# Sequence changes in a minibinder designed against an Oenococcus 2-5 RNA ligase

Target, a 2-5 RNA ligase from Oenococcus (possibly a single domain): MPWRSILIFPKISTAIAIQHVREHFDPLVSHIRPHISLVFPFQSEMPDTILIEKVTQIISGTSAFPAACTRLGHDDNGYIWLEADQGRDTFTKLHDQLYSDPVFAPFLRRDIPFQPHITIAKVNQGNTDKIIAGIKIQDLCFSTLINAISIERVAANNDSDEFAKMNLISGKQH

Starting binder, 75 residues: MKEMGANSILDIVKRVYKKAGYDDFKSESEAFDKIMDNDDFKEEFREALEEDDDFLDSGLDFDGFLRMLQRIVHS

This is the structural model for those sequences.
Amino acid sequence: MPWRSILIFPKISTAIAIQHVREHFDPLVSHIRPHISLVFPFQSEMPDTILIEKVTQIISGTSAFPAACTRLGHDDNGYIWLEADQGRDTFTKLHDQLYSDPVFAPFLRRDIPFQPHITIAKVNQGNTDKIIAGIKIQDLCFSTLINAISIERVAANNDSDEFAKMNLISGKQH
Amino acid sequence: MKEMGANSILDIVKRVYKKAGYDDFKSESEAFDKIMDNDDFKEEFREALEEDDDFLDSGLDFDGFLRMLQRIVHS
Repeated sequence: MPWRSILIFPKISTAIAIQHVREHFDPLVSHIRPHISLVFPFQSEMPDTILIEKVTQIISGTSAFPAACTRLGHDDNGYIWLEADQGRDTFTKLHDQLYSDPVFAPFLRRDIPFQPHITIAKVNQGNTDKIIAGIKIQDLCFSTLINAISIERVAANNDSDEFAKMNLISGKQH
Repeated sequence: MKEMGANSILDIVKRVYKKAGYDDFKSESEAFDKIMDNDDFKEEFREALEEDDDFLDSGLDFDGFLRMLQRIVHS
């Protein structure tokens, strides 16, 4: 029974600087490129073609939209991330619409509010403040156009297998 | 077979971590770190996990379970 997730791989003008941080501190750097998760990994027997059709239908009401990541966030366990601040309402709409579908609703984490973000580091607890102080946020910040939603399969070696990419509607059509 | 998601994995961790003799973690991220940092605890967690009915229904092996947990706490 395959494990899949629904996510965004944004076009990132600062990708080299972000990947430089991730190469030092992100244990997933070799498995998946920078991304914003919408639906966390889930196990399902649903065929890929049916999943693609369902996701396409759910996202059909959302146009391509501008987004930006301009701030760092962190927790108490050494995770550090870029927060998606511009476009946050649209990322949240997509997340909520996906999890409202009966296919995805059973998989929702109930106690954690959705915050769109790009994880860039996992560091030893107690080092977080020092590592954050060494990160030049101005070198990592970016603005982009979000124009596609992707589906991945998580391979046995933890690699991201992006097998589908569905384009959002261009705003020019209306 | 019951289809599983991030909430299912986190519930298994909470139950099995406690059964393996440790129930003092603040987050699932902390639990993952403790499992990976101590080989003796990792083996105790493995043994308890392999007796968990929901894990047995997941179709994951031990390494696969840990990889999914890492993905979920990283997200």

In the starting model, the binder's N-terminal loop and helix 1 lay against target Trp3, Pro41, Gln43, Phe107 and Arg109. Binder helix 2 met target Asn77, Tyr79 and Lys122, while helix 5 reached from Glu152 and Val154 to Asp26, Leu28 and Thr119.

All structures, and every gain, loss or lack of effect described here, were computed rather than measured. Each round altered the best binder so far, called the reference, and was compared with it.

## The N-terminal segment and the end of helix 5

In round 1, Ile9Tyr + Leu10Trp was expected to weaken binding. Binder Tyr9 still packed against target Trp3 and added a hydrogen bond to Gln43, but binder Trp10 lost the contact that leucine had made with target Arg109. Binder Met4 also came away from target Trp3. The paired aromatics may have been too bulky, although their effects could not be separated.

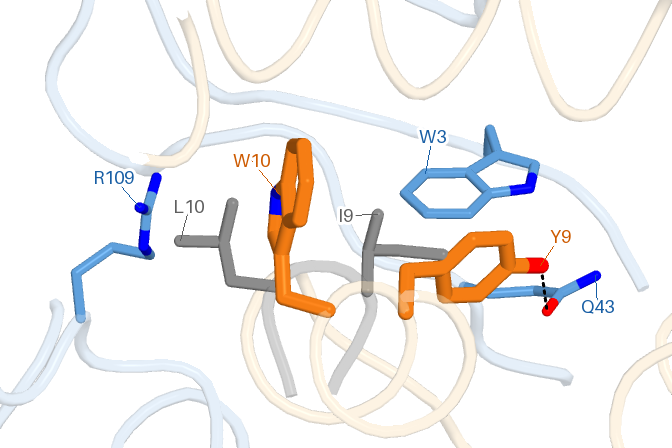
Ile9Tyr + Leu10Trp near target Trp3, Gln43 and Arg109, with old side chains in gray, new ones in orange and target residues in blue. In every panel, a dashed line is a polar contact in that particular model; only those that persist from model to model count as bonds in the text.

Predicted affinity after Gly5Ala, in round 2, stood below that of the reference. The binder's loop glycine had only grazed target Trp3, Pro41, Phe42 and Phe107. Alanine rested on Phe107, but hydrogen bonds from binder Glu3 and Ala6 to the backbone of target Glu45 and Pro41 disappeared, suggesting that the methyl group had nudged the loop.

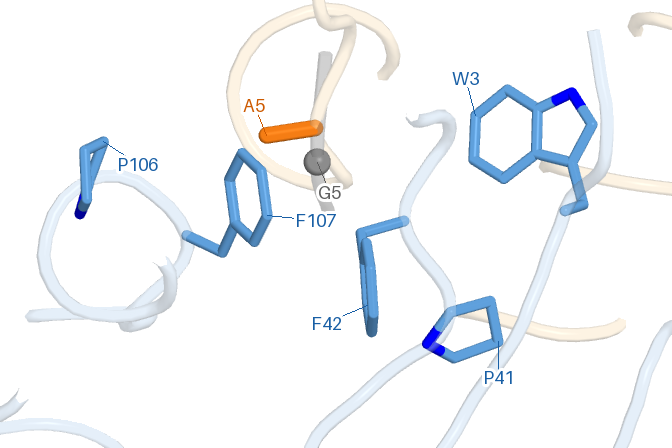
Gly5Ala beside target Trp3, Pro41, Phe42, Pro106 and Phe107.

Round 3 tested His74Phe, whose computed consequence was greatly weakened binding. In helix 5, binder His74 had hydrogen-bonded to target Asp26, packed against Asp26, Leu28, Tyr79 and Thr119, and bonded to Thr119 through its backbone. The variant could not be placed reliably on the target. Phenylalanine lacks the ring nitrogens of histidine, so it probably could not satisfy the aspartate.

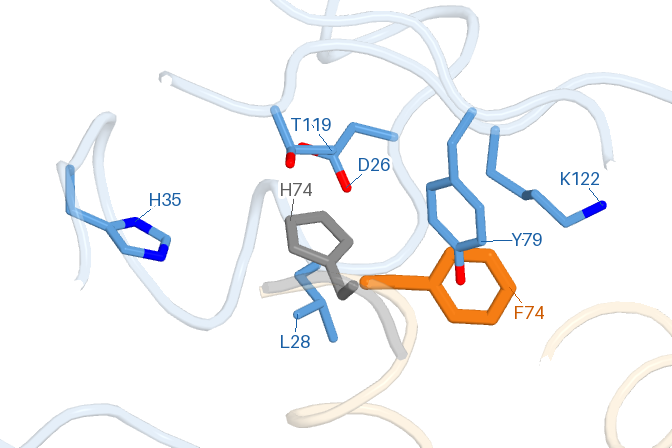
His74Phe laid onto the earlier pose, with target Asp26, Leu28, Tyr79 and Thr119.

In round 4, Met4Gly + Leu60Met weakened predicted binding. Binder Met4 had packed on target Trp3 and paired its backbone with Gln43, whereas glycine merely brushed target Met1. Binder Met60, in another loop, kept the leucine's contact with target Trp3 and reached Ala156. The pose shifted, and binder Ser27 and Ser29 left target Asn77. Loss of the Met4 anchor was a plausible, though not isolated, cause.

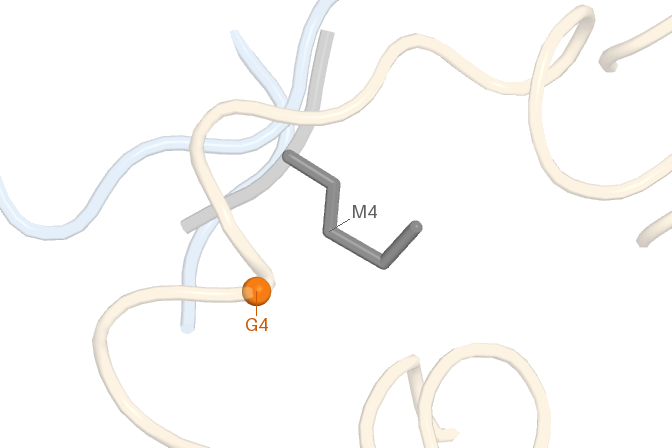
Met4Gly, with the old binder laid onto the new pose and no target residue near enough to draw.

With Glu3Pro, in round 5, the binder was predicted to grip the target better. Glutamate had packed on target Met1, Ser44 and Phe107 and hydrogen-bonded to Ser44 and the Glu45 backbone. Proline gave up those bonds and lay against target Met1 and Gln43, while binder Met4 gained another backbone hydrogen bond to Gln43. Proline restricts backbone motion and may have steadied the loop. The gain came despite binder Arg71 losing its hydrogen bonds to target Asn158, and this variant became the reference.

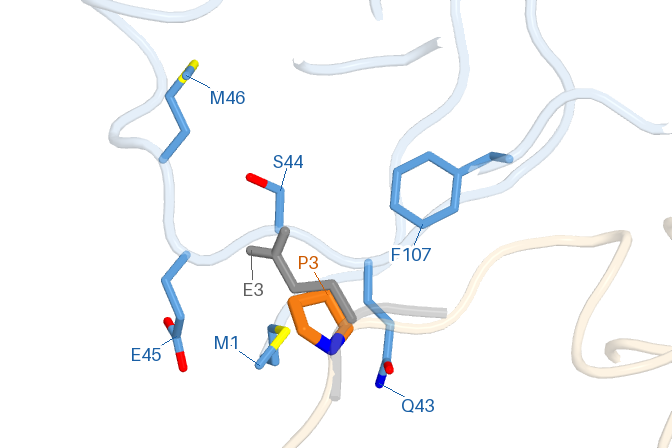
Glu3Pro with target Met1, Gln43, Ser44, Glu45 and Phe107.

Round 6 repeated His74Phe on the new reference, and it was again expected to weaken binding severely. The histidine had held the same contacts around target Asp26 and Thr119, and its replacement once more left no trustworthy pose. The altered N-terminal loop evidently could not compensate.

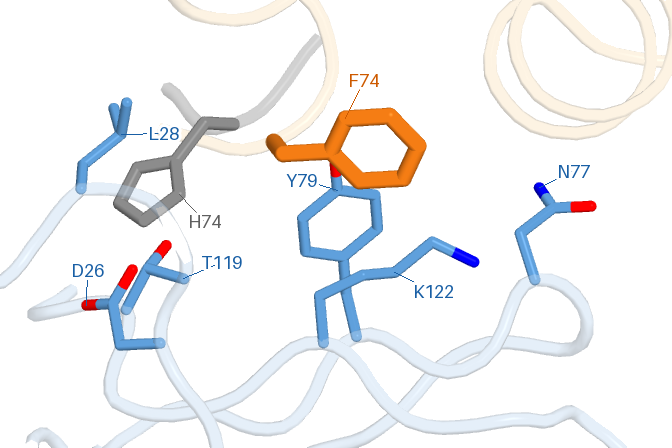
His74Phe laid onto the reference pose, near target Asp26, Leu28, Tyr79 and Thr119.

After Lys2Phe + Ile72Pro, in round 7, modelled affinity stood far below that of the reference. Binder Lys2 had scarcely reached target Gln43, while binder Ile72 had packed on Pro41. The variant's placement was too uncertain to assign contacts. Proline cannot donate a helical backbone hydrogen bond, so distortion of helix 5 near His74 was the likelier explanation, but neither change was tested alone.

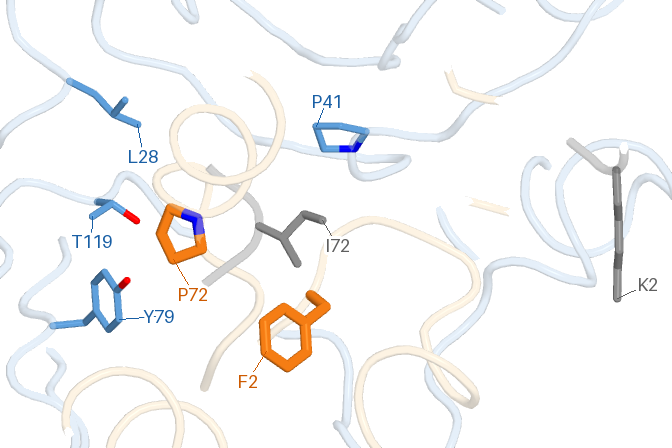
Ile72Pro + Lys2Phe, with target Leu28, Pro41, Tyr79 and Thr119.

## The surface around target Trp3 and Arg109

The predicted consequence of Met4Asp, in round 8, was much weaker binding. Aspartate kept the backbone pairing with target Gln43 and touched Phe107, but lost the other bond to Gln43 and the packing on Trp3. Binder Pro3 also left target Met1 and Gln43. A short, charged side chain was probably a poor substitute for methionine against the tryptophan ring.

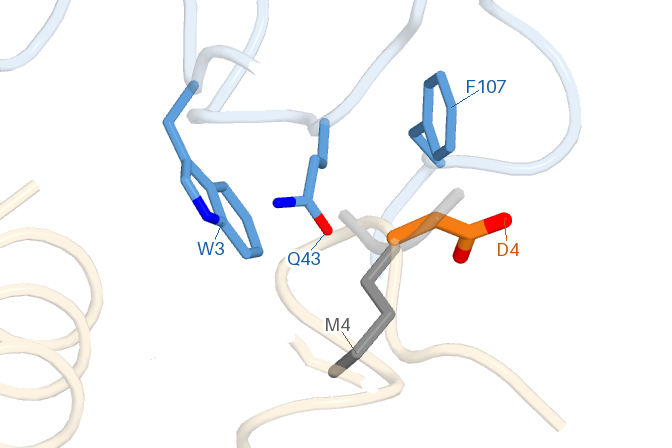
Met4Asp near target Trp3, Gln43 and Phe107.

In round 9, Met68Phe weakened computed binding. From helix 5, binder Met68 had touched target Trp3, Pro41 and Val154. Phenylalanine kept Trp3 and Pro41 but exchanged Val154 for Phe42 and Gln43, and binder Arg71 regained its hydrogen bonds to target Asn158. The added contacts did not translate into a gain, perhaps because the rigid ring fitted less well than an aliphatic chain.

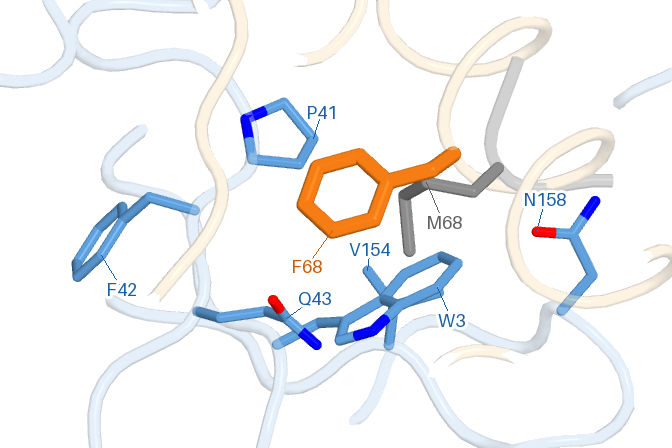
Met68Phe among target Trp3, Pro41, Phe42, Gln43 and Val154.

With Gly5Ser + Asn38Asp, in round 10, the modelled binder gripped the target about as well as the reference, which was retained. Binder Ser5 packed on target Phe107, which glycine had only skimmed, and position 38 made no lasting target contact in either form. Binder Asn7 traded a hydrogen bond to the backbone of target Pro106 for one to Leu108. Glycine was thus not indispensable at position 5, at least in this background.

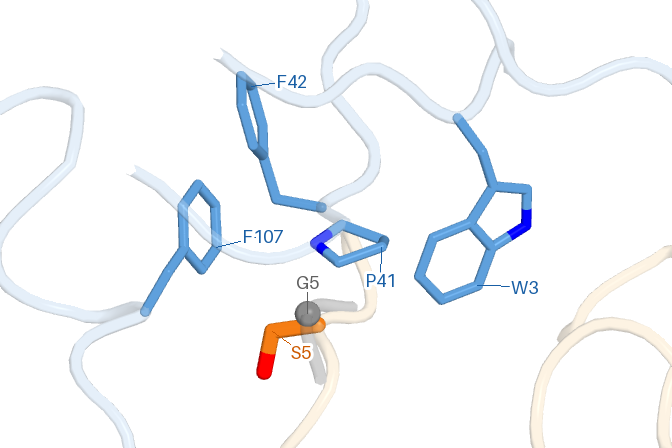
Gly5Ser beside target Trp3, Pro41, Phe42 and Phe107.

In round 11, Met4His + Gly5Arg was expected to weaken binding. The pose shifted, and binder His4 lay on target Glu45, Met46 and Pro47 in place of Trp3 and Gln43. Binder Arg5 touched target Met1 and formed a salt bridge and backbone pairing with Glu45. These new interactions apparently did not repay the loss of the loop's former seat, including the contacts of binder Pro3.

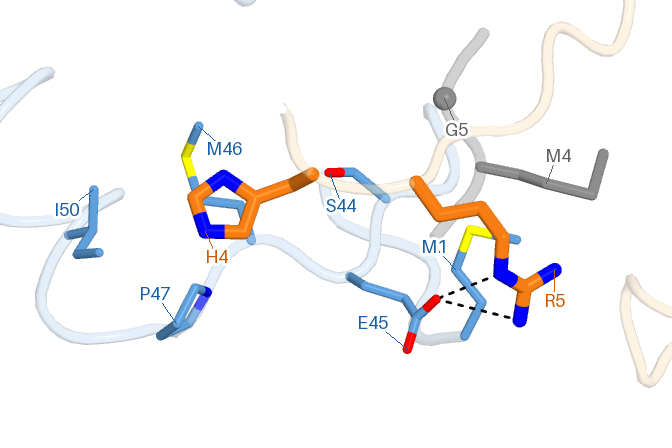
Met4His + Gly5Arg, with the old binder laid onto the new pose, near target Met1, Glu45, Met46 and Pro47.

Predicted affinity after Leu10Phe + Val73Leu, in round 12, stood far above that of the reference. Binder Phe10 packed on target Arg109, as leucine had, but offered an aromatic face that can interact favorably with arginine. In helix 5, the longer Leu73 packed on target Tyr79, which valine had hardly reached. Binder Asn7 left target Pro106 and Phe107 and hydrogen-bonded to the backbone of Leu108 and Arg110. Either change could have driven the gain, and both were carried forward in the new reference.

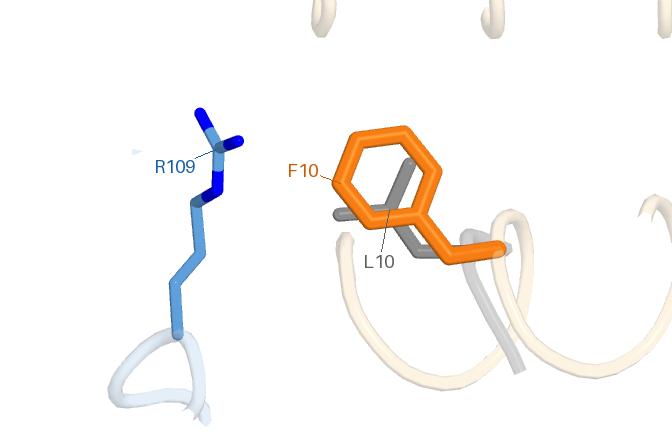
Leu10Phe against target Arg109.

## The target-facing side of helix 5

Round 13 introduced Gln70Leu + Arg71Lys, with weakened binding as the computed consequence. Binder Leu70 kept the glutamine's contacts with target Pro27 and Leu28 and added Tyr79 and Lys122. Binder Lys71 preserved the salt bridge to target Glu152 and touched Pro41, but lost Val154 and a hydrogen bond to the Asn158 backbone. Binder Arg67 also lost its bonds to target Ala156 and Asn158. Loosening of this edge may have outweighed the extra packing, though neither change was isolated.

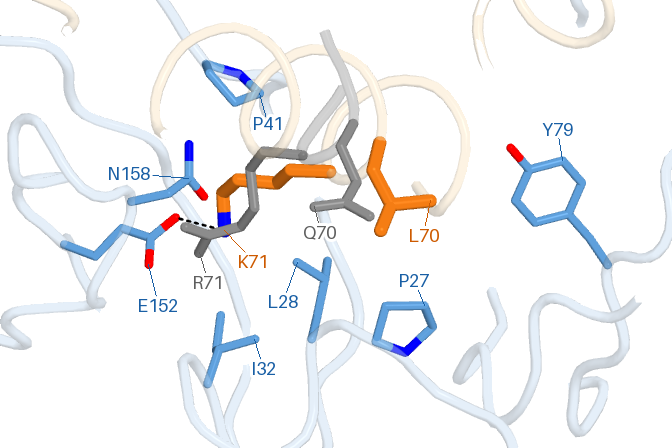
Gln70Leu + Arg71Lys with target Pro27, Leu28, Pro41, Tyr79, Glu152 and Asn158.

In round 14, Met68Ile had essentially no effect on predicted binding and was not adopted. Binder Ile68 lost the methionine's contact with target Pro41 but kept Trp3 and Val154. Together with round 9, this suggested that an aliphatic side chain bridging those two residues was sufficient.

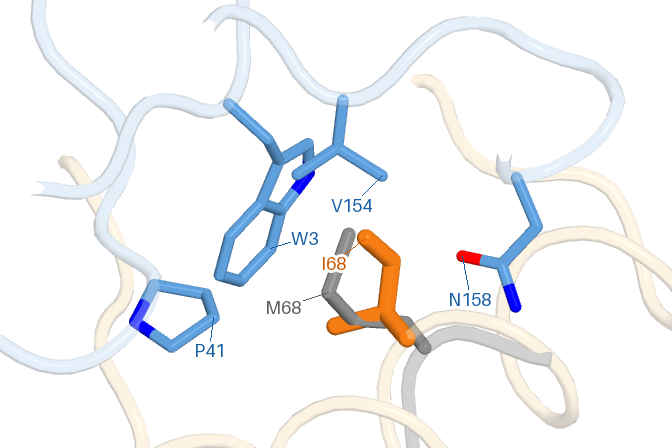
Met68Ile near target Trp3, Pro41 and Val154.

With Arg67Lys + Met68Ile, in round 15, the binder's predicted grip was about the same, and the reference stayed. Binder Lys67 lost the arginine's hydrogen bond to the backbone of target Ala156, but still packed on Asn157 and kept its backbone bond to Asn158. Binder Ile68 behaved as before, so the Ala156 bond appeared dispensable.

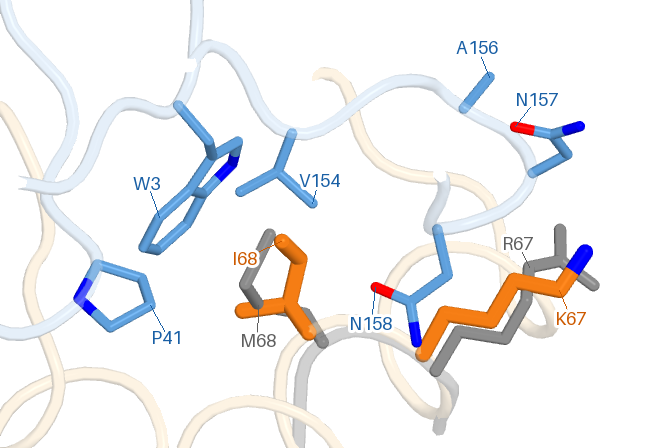
Arg67Lys + Met68Ile with target Trp3, Val154, Ala156, Asn157 and Asn158.

In round 16, Met68Ile + Gln70Glu was expected to leave binding as it was, and was likewise not kept. Binder Glu70 retained contact with target Leu28 but not Pro27, a contact also lost with Met68Ile alone. Binder Ile68 again touched target Trp3 and Val154. A negative charge at position 70 therefore seemed tolerated.

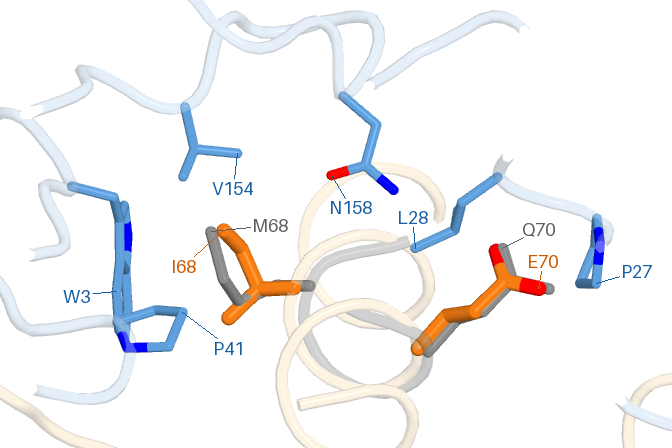
Met68Ile + Gln70Glu with target Trp3, Pro27, Leu28 and Val154.

## Helix 1 and the target loop around Arg110

Modelled affinity after Asn7Phe, in round 17, stood below that of the reference. Binder Asn7 had hydrogen-bonded to the backbone of target Leu108 and Arg110 and packed on Arg109 and Arg110. Phenylalanine made no persistent contact, and the salt bridge from binder Asp11 to target Arg110 also vanished. The exposed target backbone probably needed a polar partner.

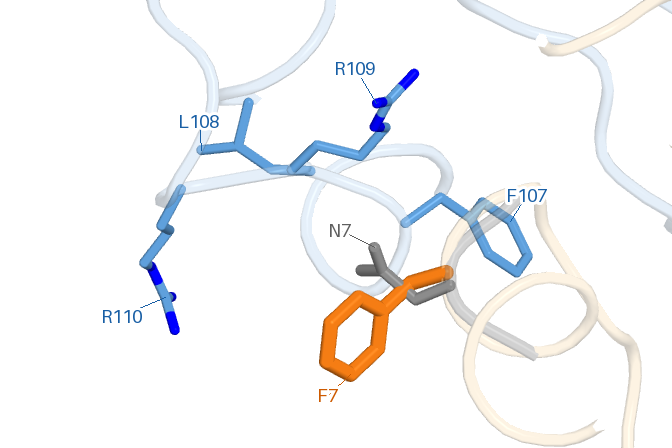
Asn7Phe near target Phe107, Leu108, Arg109 and Arg110.

## The resulting interface

The best design was that of round 12, which carried Glu3Pro + Leu10Phe + Val73Leu. It had a confidently modelled interface and was predicted to bind far better than the starting binder.

Final binder: MKPMGANSIFDIVKRVYKKAGYDDFKSESEAFDKIMDNDDFKEEFREALEEDDDFLDSGLDFDGFLRMLQRILHS

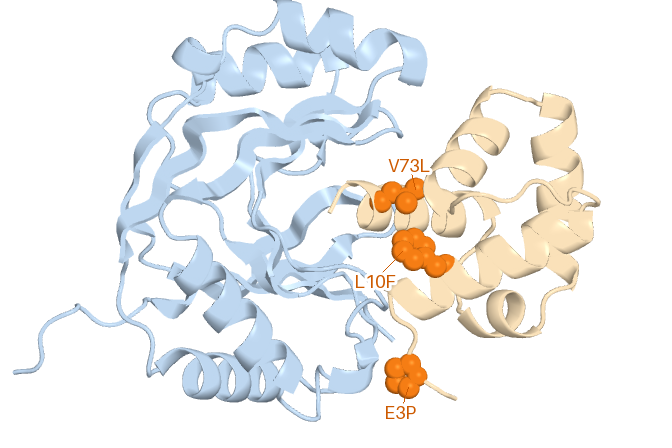
The final complex, with the target in pale blue, the binder in pale orange and side chains differing from the start as orange spheres.

The predictions favored a binder anchored by both its N-terminal segment and helix 5. In the former, they favored Pro3 beside target Met1 and Gln43, hydrophobic Met4 against target Trp3, and polar Asn7 facing the backbone of target Leu108 and Arg110. Aromatic Phe10 on target Arg109 and aliphatic Leu73 on target Tyr79 were favored as a pair. In helix 5, the models called for hydrogen-bonding His74 at target Asp26 and for methionine or isoleucine at position 68, between target Trp3 and Val154. They supported keeping Arg71 at target Glu152 less directly, and tolerated lysine at 67 and glutamate at 70.

The clearest changes to avoid were phenylalanine at binder position 74 and aspartate at 4, followed by phenylalanine at 7 or 68 and alanine at 5. Proline at 72 and tryptophan at 10 were also suspect, although each was seen only alongside another change.